# Designing a minibinder against the chaperone NapD

The target was NapD, a chaperone from Pseudomonadota: MNIAGVLIHSLPGSTETVKHSLTTLPGVEVHAVSADGRMVVTVEGESADALADAFRGFNNMSGVLSAAMVYHHFDSDSGQET

The starting design was a 73-residue minibinder: QSSIEEAIEKFAEQDPKLGKLLRKMVKALKKGKSPEEMITFLEALLEITGGSPLVRRMVELFKKIVEEFEENQ

This is the structural model for those sequences.
């Protein structure tokens, strides 16, 4: 199981566009959206590399001010965390 | 453990989507993931949902699970 919790902050005028773009991505779930453009998102994928690619996509998305990975878990870990 | 599993199952009946997320977070905890980042994520979810009662219950349940897990270490 590979999953990450991501906090996205978009320009307020871009919130709906960013939300729509996120929902087109495989394994992405939007759990909450605030009026000021903050979004709580999870992304689930086949590998740590797939999650890293998705996260890079969030940061490159038009209208996104910032994306921060708040939590992650990759099954290839031995149960250690940083 | 069995009472924790029952509590998770009961929560998941109320919201299967958040219940699935909770189960994944508990699995990460059992594999040694420090809970701090996961709690930070859940508190962000609670804030952004405007203090959703369901999300508050999720946060409280996860914190209880963390306490039980750390107590049995």
């Amino acid at each position: 199981m590979n999953i990450a919790g991501v906090l996205i902050h978009s320009l307020p005028g871009s919130t709906e566009t960013v939300k729509h773009s996120l929902t087109t991505l495989p394994g992405v779930e939007v759990h909450a959206v605030s009026a000021d453009g903050r979004m709580v998102v999870t992304v689930e994928g086949e590998s740590a590399d797939a999650l890293a690619d998705a996260f890079r996509g969030f940061n490159n998305m038009s209208g996104v001010l910032s994306a921060a990975m708040v939590y992650h878990h990759f099954d290839s870990d031995s149960g250690q965390e940083t | 453990q069995s009472s924790i599993e029952e509590a998770i199952e009961k929560f998941a009946e109320q919201d299967p989507k958040l219940g699935k997320l909770l189960r994944k977070m508990v699995k990460a905890l059992k594999k040694g993931k420090s809970p701090e980042e996961m709690i930070t994520f859940l508190e962000a979810l609670l804030e952004i949902t405007g203090g959703s009662p369901l999300v508050r219950r999720m946060v409280e349940l996860f914190k209880k699970i963390v306490e039980e897990f750390e107590e049995n270490q």

The site lay on NapD's strands, where Val40, Thr42, Val70 and Tyr71 faced the binder's third helix. The binder's second helix reached toward the target's Met1, Glu29, Glu44, His73 and Asp75. Every structure and outcome here was computed, and none was measured. Each variant was made from, and compared with, the best design up to that point, called the working design.

1. After L21Y/S34A/P35Q, the binder was predicted to hold NapD more loosely than the starting design did. Tyr21 kept the leucine's contact with the target's Thr42 and added His31, while Ala34 and Gln35 did little at the interface. Elsewhere, the binder's Lys17 left His31, and its Lys33 lost a hydrogen bond to the backbone of NapD's His72. Those losses may have outweighed the new contact.

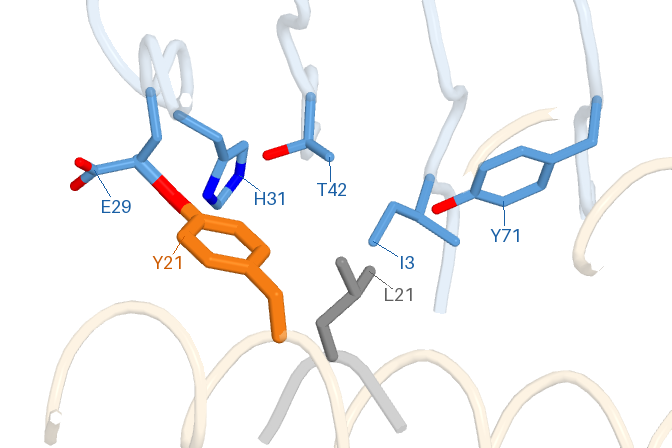
L21Y near the target's His31 and Thr42, with the old side chain gray, the new one orange and target residues blue. In every panel, a dashed line is a polar contact in that particular model; a bond that most other predictions lack is treated as absent in the text.

2. The K24H/F41I mutations compromised predicted affinity. In helix 2, His24 touched the target's Met1 and Ile3 but lacked the lysine's salt bridge to Glu44. In helix 3, Ile41 picked up NapD's Leu7 but gave up Thr42 and Tyr71, which the broad phenylalanine ring had covered. Either loss could have been responsible.

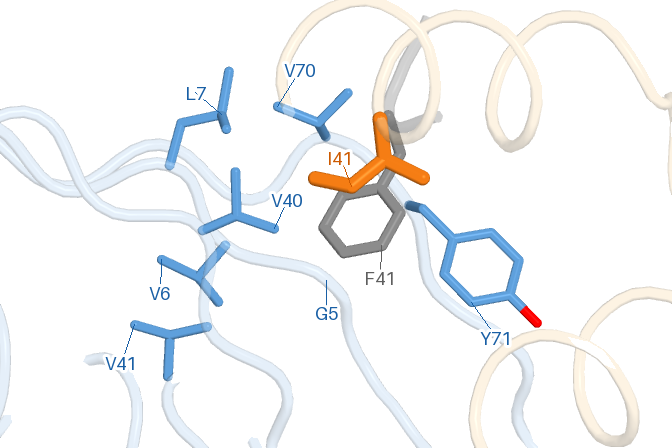
F41I with the target's Gly5, Leu7, Val40, Val70 and Tyr71.

3. So, A28T versus the working design: the variant bound tighter in the prediction, and was kept. Like the alanine, Thr28 in helix 2 rested against the target's His73. Its extra methyl and hydroxyl may have filled that spot more snugly, but the contacts did not explain the gain. The binder's Lys17 and Leu21 even lost their packing on NapD's His31 and Thr42, respectively.

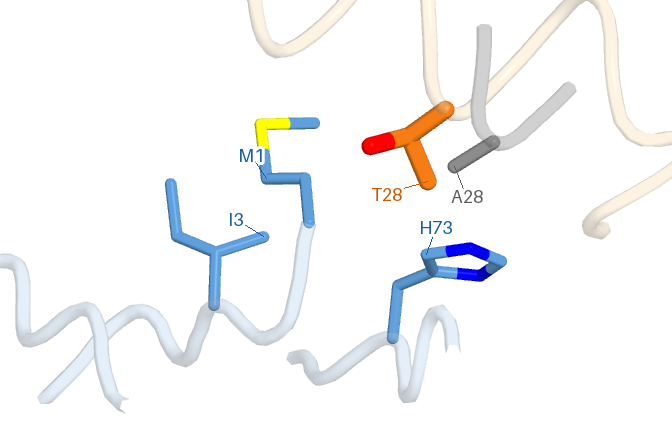
A28T beside the target's Met1, Ile3 and His73.

4. The K33A variant probably bound more strongly, going by the model, and became the working design. Lys33, in the loop between helices 2 and 3, had been lying against the target's His73, whereas alanine only grazed His72 and His73. Less contact was better here, perhaps because a long, charged side chain was costly to confine beside the histidines.

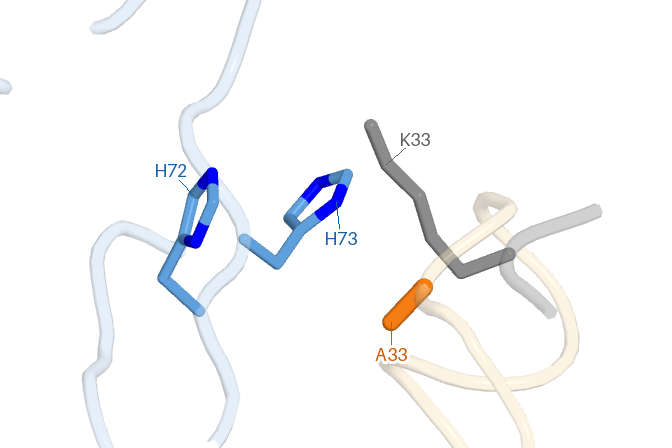
K33A next to the target's His72 and His73.

5. According to the prediction, K24M/F41M/L45F bound far worse than the working design. Uncharged Met24 lost the salt bridge to the target's Glu44 and the contact with Met1, keeping only Ile3. Met41 no longer reached NapD's Val41 or Thr42, while Phe45 added Ala32. Losing both a charge pair and a flat ring was a plausible cause, though no single mutation could be blamed.

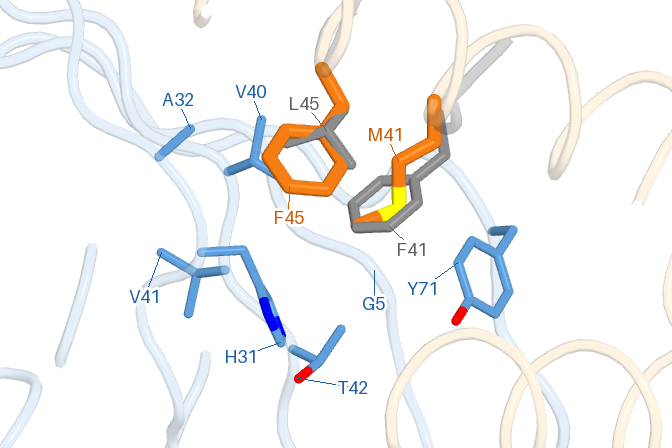
F41M/L45F over the target's His31, Ala32, Val40, Thr42 and Tyr71.

6. After T28F, the modelled binder held the target much more loosely. Phe28 kept the contact with NapD's His73 and spread onto Met1 and Ile3. Meanwhile, the binder's Lys24 lost those same residues, and its Met25 came off the target's Tyr71. The ring was apparently too large and won its contacts by displacing its neighbors.

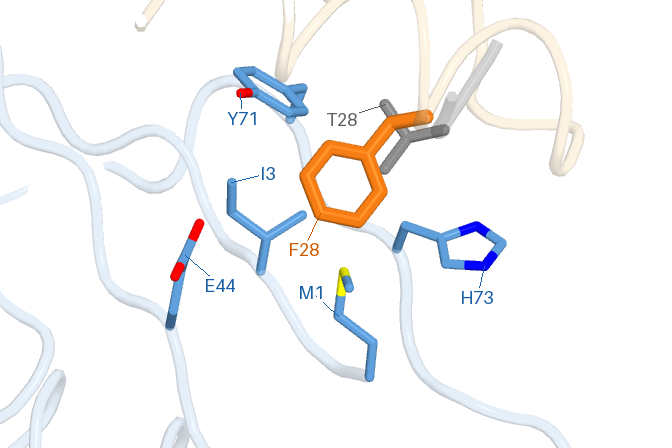
T28F among the target's Met1, Ile3, Tyr71 and His73.

7. The L21I/A33D/T40A mutations sharply reduced predicted affinity. Ile21 added the target's Thr42, and Asp33 formed a hydrogen bond to His73. However, Ala40 in helix 3 barely reached NapD's Val70, where threonine had packed, and the binder's Met25 lost Tyr71. Thinner packing or the return of a charge to the loop could have accounted for the drop.

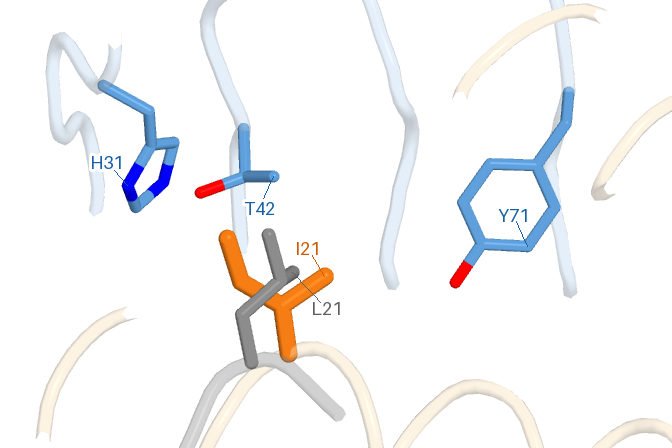
L21I with the target's His31, Thr42 and Tyr71.

8. So, E37Y/F41E against the working design: the variant was computed to bind more weakly. Tyr37 extended the glutamate's contact with the target's Tyr71 to Val70. Glu41 made a hydrogen bond to the backbone of NapD's Val6 but let go of Val41, Thr42 and Val70. Placing a carboxylate on this largely nonpolar patch probably cost more than the bond returned, although Tyr37 may have shared the blame.

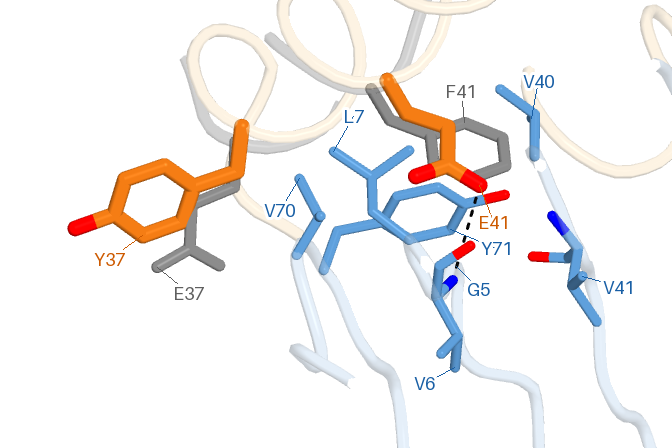
E37Y/F41E facing the target's Val6, Val40, Val70 and Tyr71.

9. The K27Y/L45F variant was expected to bind about as strongly, so the working design stayed. Tyr27 lay against the target's Met1, as lysine had. Phe45 retained NapD's His31 and Val40 and again added Ala32. Unless the two effects cancelled, both positions tolerated a ring, which suggested that the large loss in variant 5 came mainly from K24M, F41M or both.

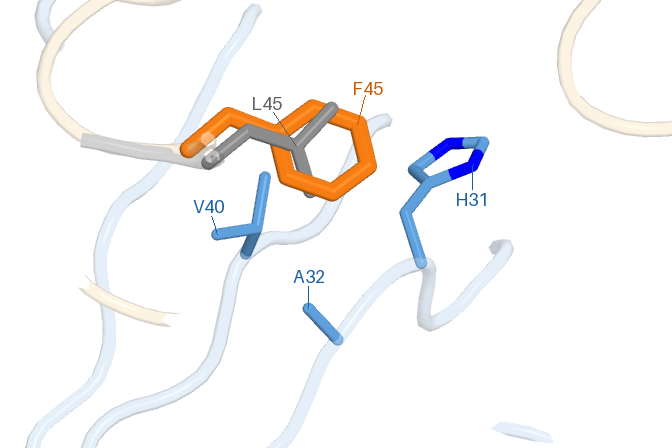
L45F against the target's His31, Ala32 and Val40.

10. According to the prediction, L21H/K24N bound NapD far worse. His21 kept the target's His31 and added Thr42, but put a polar ring in place of a hydrophobic side chain. The shorter Asn24 lost NapD's Ile3 and traded the Glu44 salt bridge for a neutral hydrogen bond. This fitted a preference for lysine's reach and charge, though the two mutations were not tested apart.

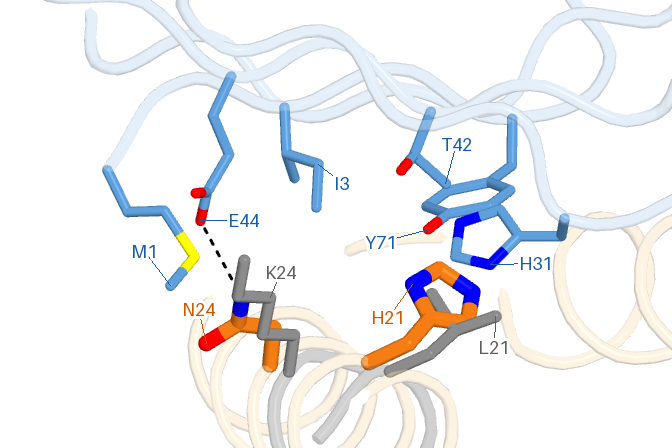
L21H/K24N near the target's Met1, Ile3, His31, Thr42 and Glu44.

11. After E47Y, the binder's predicted hold on the target was about the same, and the mutation was not kept. Glu47 in helix 3 had formed a salt bridge with NapD's Arg38, while tyrosine found no lasting partner. Either that bridge was worth little, or a new hydrogen bond from the binder's Thr28 to the target's Tyr71 made up for it.

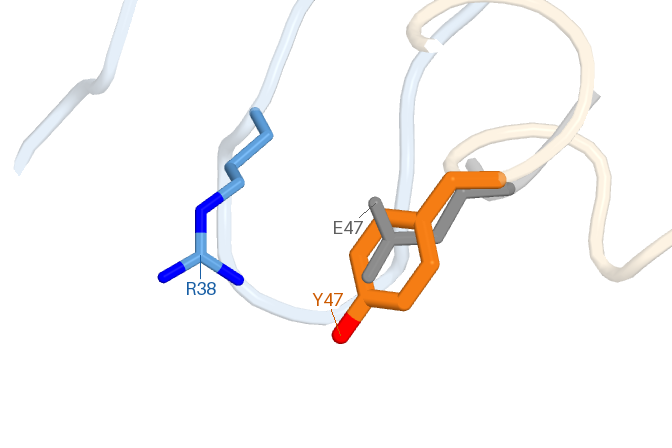
E47Y beside the target's Arg38.

12. The A33R mutation lowered computed affinity. Arginine packed against the target's His73 and made a hydrogen bond to the backbone of His72, residues that alanine had only brushed. Together with the lysine and aspartate results, this suggested that contacts from this loop position did not repay the cost of holding a charged side chain there.

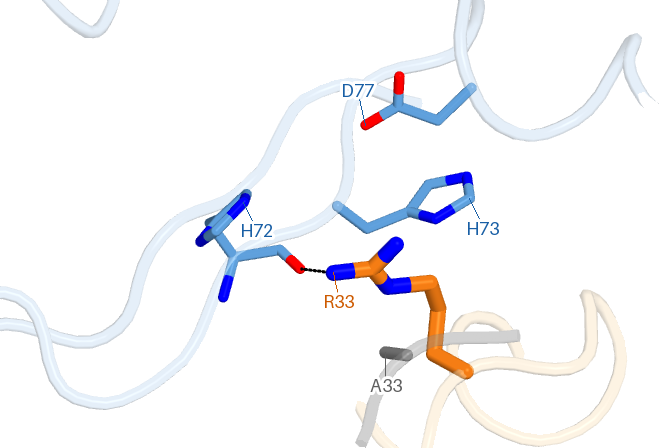
A33R near the target's His72, His73 and Asp77.

13. So, M38Q/I48V versus the working design: the variant bound tighter in the model, and both mutations were carried forward. Gln38 preserved methionine's packing on the target's Tyr71 and added a hydrogen bond to it, and the binder's Thr28 gained one too. The smaller Val48 still sat on NapD's Ala32, Val33, Arg38 and Val40, exchanging Met39 for Ser34. Polar partners for the tyrosine, a neater fit at position 48, or both may have helped.

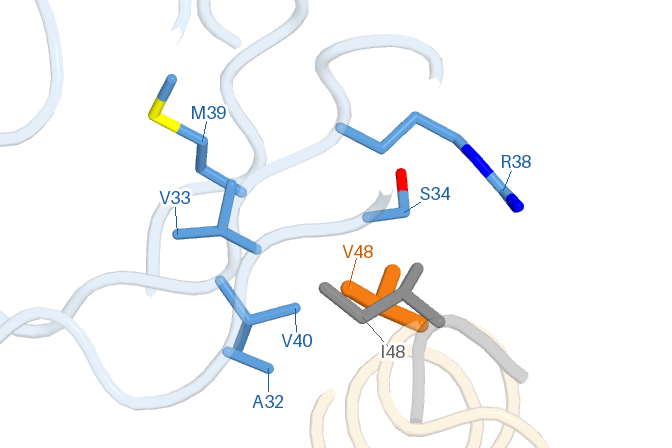
I48V among the target's Ala32, Val33, Ser34, Arg38, Met39 and Val40.

14. The K31E variant probably bound about as strongly, by the model's estimate, and was set aside. The binder's Lys31 had formed a salt bridge with the target's Asp75. Glutamate brought a like charge close to that aspartate, but also made hydrogen bonds to NapD's His73 and the backbone of Met1. The gains and losses seemed to balance.

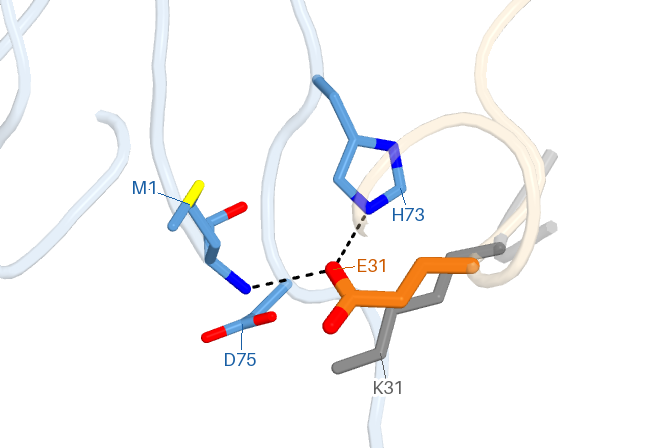
K31E with the target's Met1, His73 and Asp75.

15. According to the prediction, E37V bound worse than the working design. Valine still touched the target's Tyr71, but the binder's nearby Thr40 lost its contact with Val70. Valine branches close to the backbone and is less suited to helices than glutamate, so it may have disturbed the way this part of helix 3 sat.

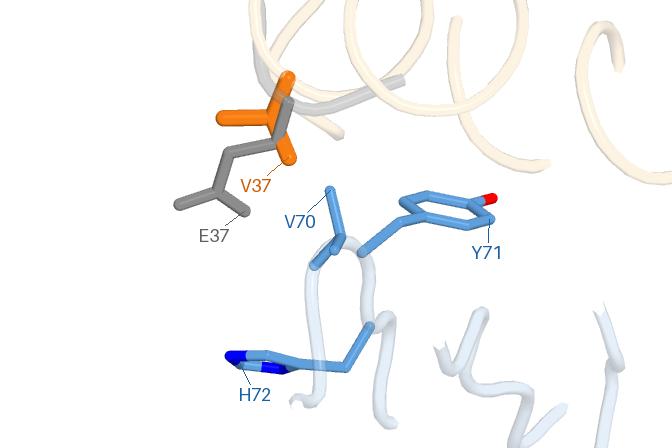
E37V by the target's Val70, Tyr71 and His72.

16. After L21G/V48L, the binder was predicted to hold on far more loosely. With no side chain, Gly21 lost the target's His31 and may have destabilized helix 2. Leu48 picked up NapD's Met39 but left Ala32 and Val33. The hydrogen bonds from the binder's Thr28 and Gln38 to the target's Tyr71 also vanished, hinting at a wider shift.

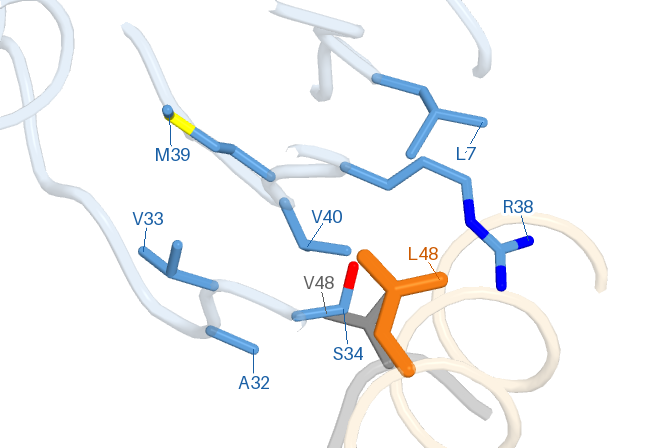
V48L near the target's Ala32, Val33, Arg38, Met39 and Val40.

17. The K27I/E37K/A44H mutations boosted predicted affinity and were kept. Ile27 offered a nonpolar surface to the target's Met1, and Lys37 lay along Tyr71 as glutamate had. Where the binder's Ala44 had only skimmed NapD's Val40, histidine reached Leu7 and Val70. That was the clearest structural gain, but none of the three mutations was tested alone.

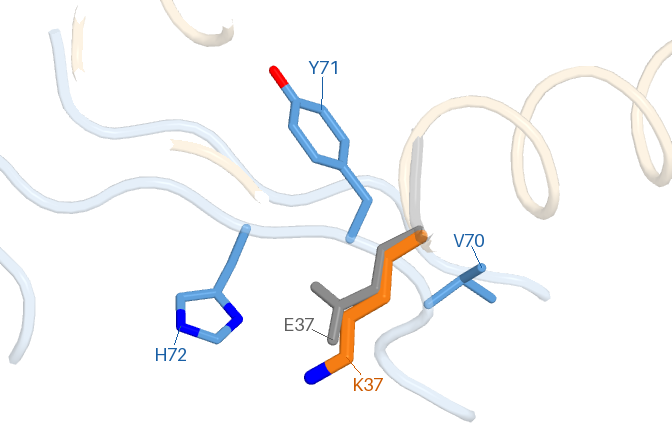
E37K alongside the target's Val70, Tyr71 and His72.

Variant 17 was the best design overall. It carried K27I/A28T/K33A/E37K/M38Q/A44H/I48V, had a confidently modelled interface and was predicted to bind far better than the start.

The final sequence was: QSSIEEAIEKFAEQDPKLGKLLRKMVITLKKGASPEKQITFLEHLLEVTGGSPLVRRMVELFKKIVEEFEENQ

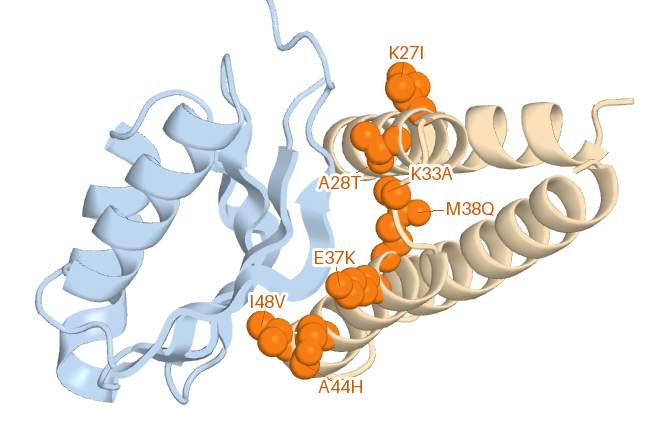
The final complex, with the target pale blue, the binder pale orange and the side chains that differ from the start as orange spheres.

For a NapD binder, the predictions favored an interface built around Phe41, spanning the target's Gly5, Val40, Thr42, Val70 and Tyr71, and Lys24, paired with the target's Glu44. Leu21 against NapD's His31 also looked worth keeping. Every replacement at these three positions fared worse, though always in company with other mutations.

The clearest preferences were for small side chains: threonine at binder position 28, by the target's His73, and alanine at 33. The improved combinations also supported compact Val48 by NapD's Ala32 and Val33, His44 reaching Leu7 and Val70, nonpolar Ile27 on Met1, and long, flexible Lys37 and Gln38 along Tyr71. Binder positions 31, 45 and 47 appeared more forgiving. The predictions argued against a bulky ring at 28, a charge at 33, valine at 37, and giving up the aromatic ring at 41 or the positive charge at 24.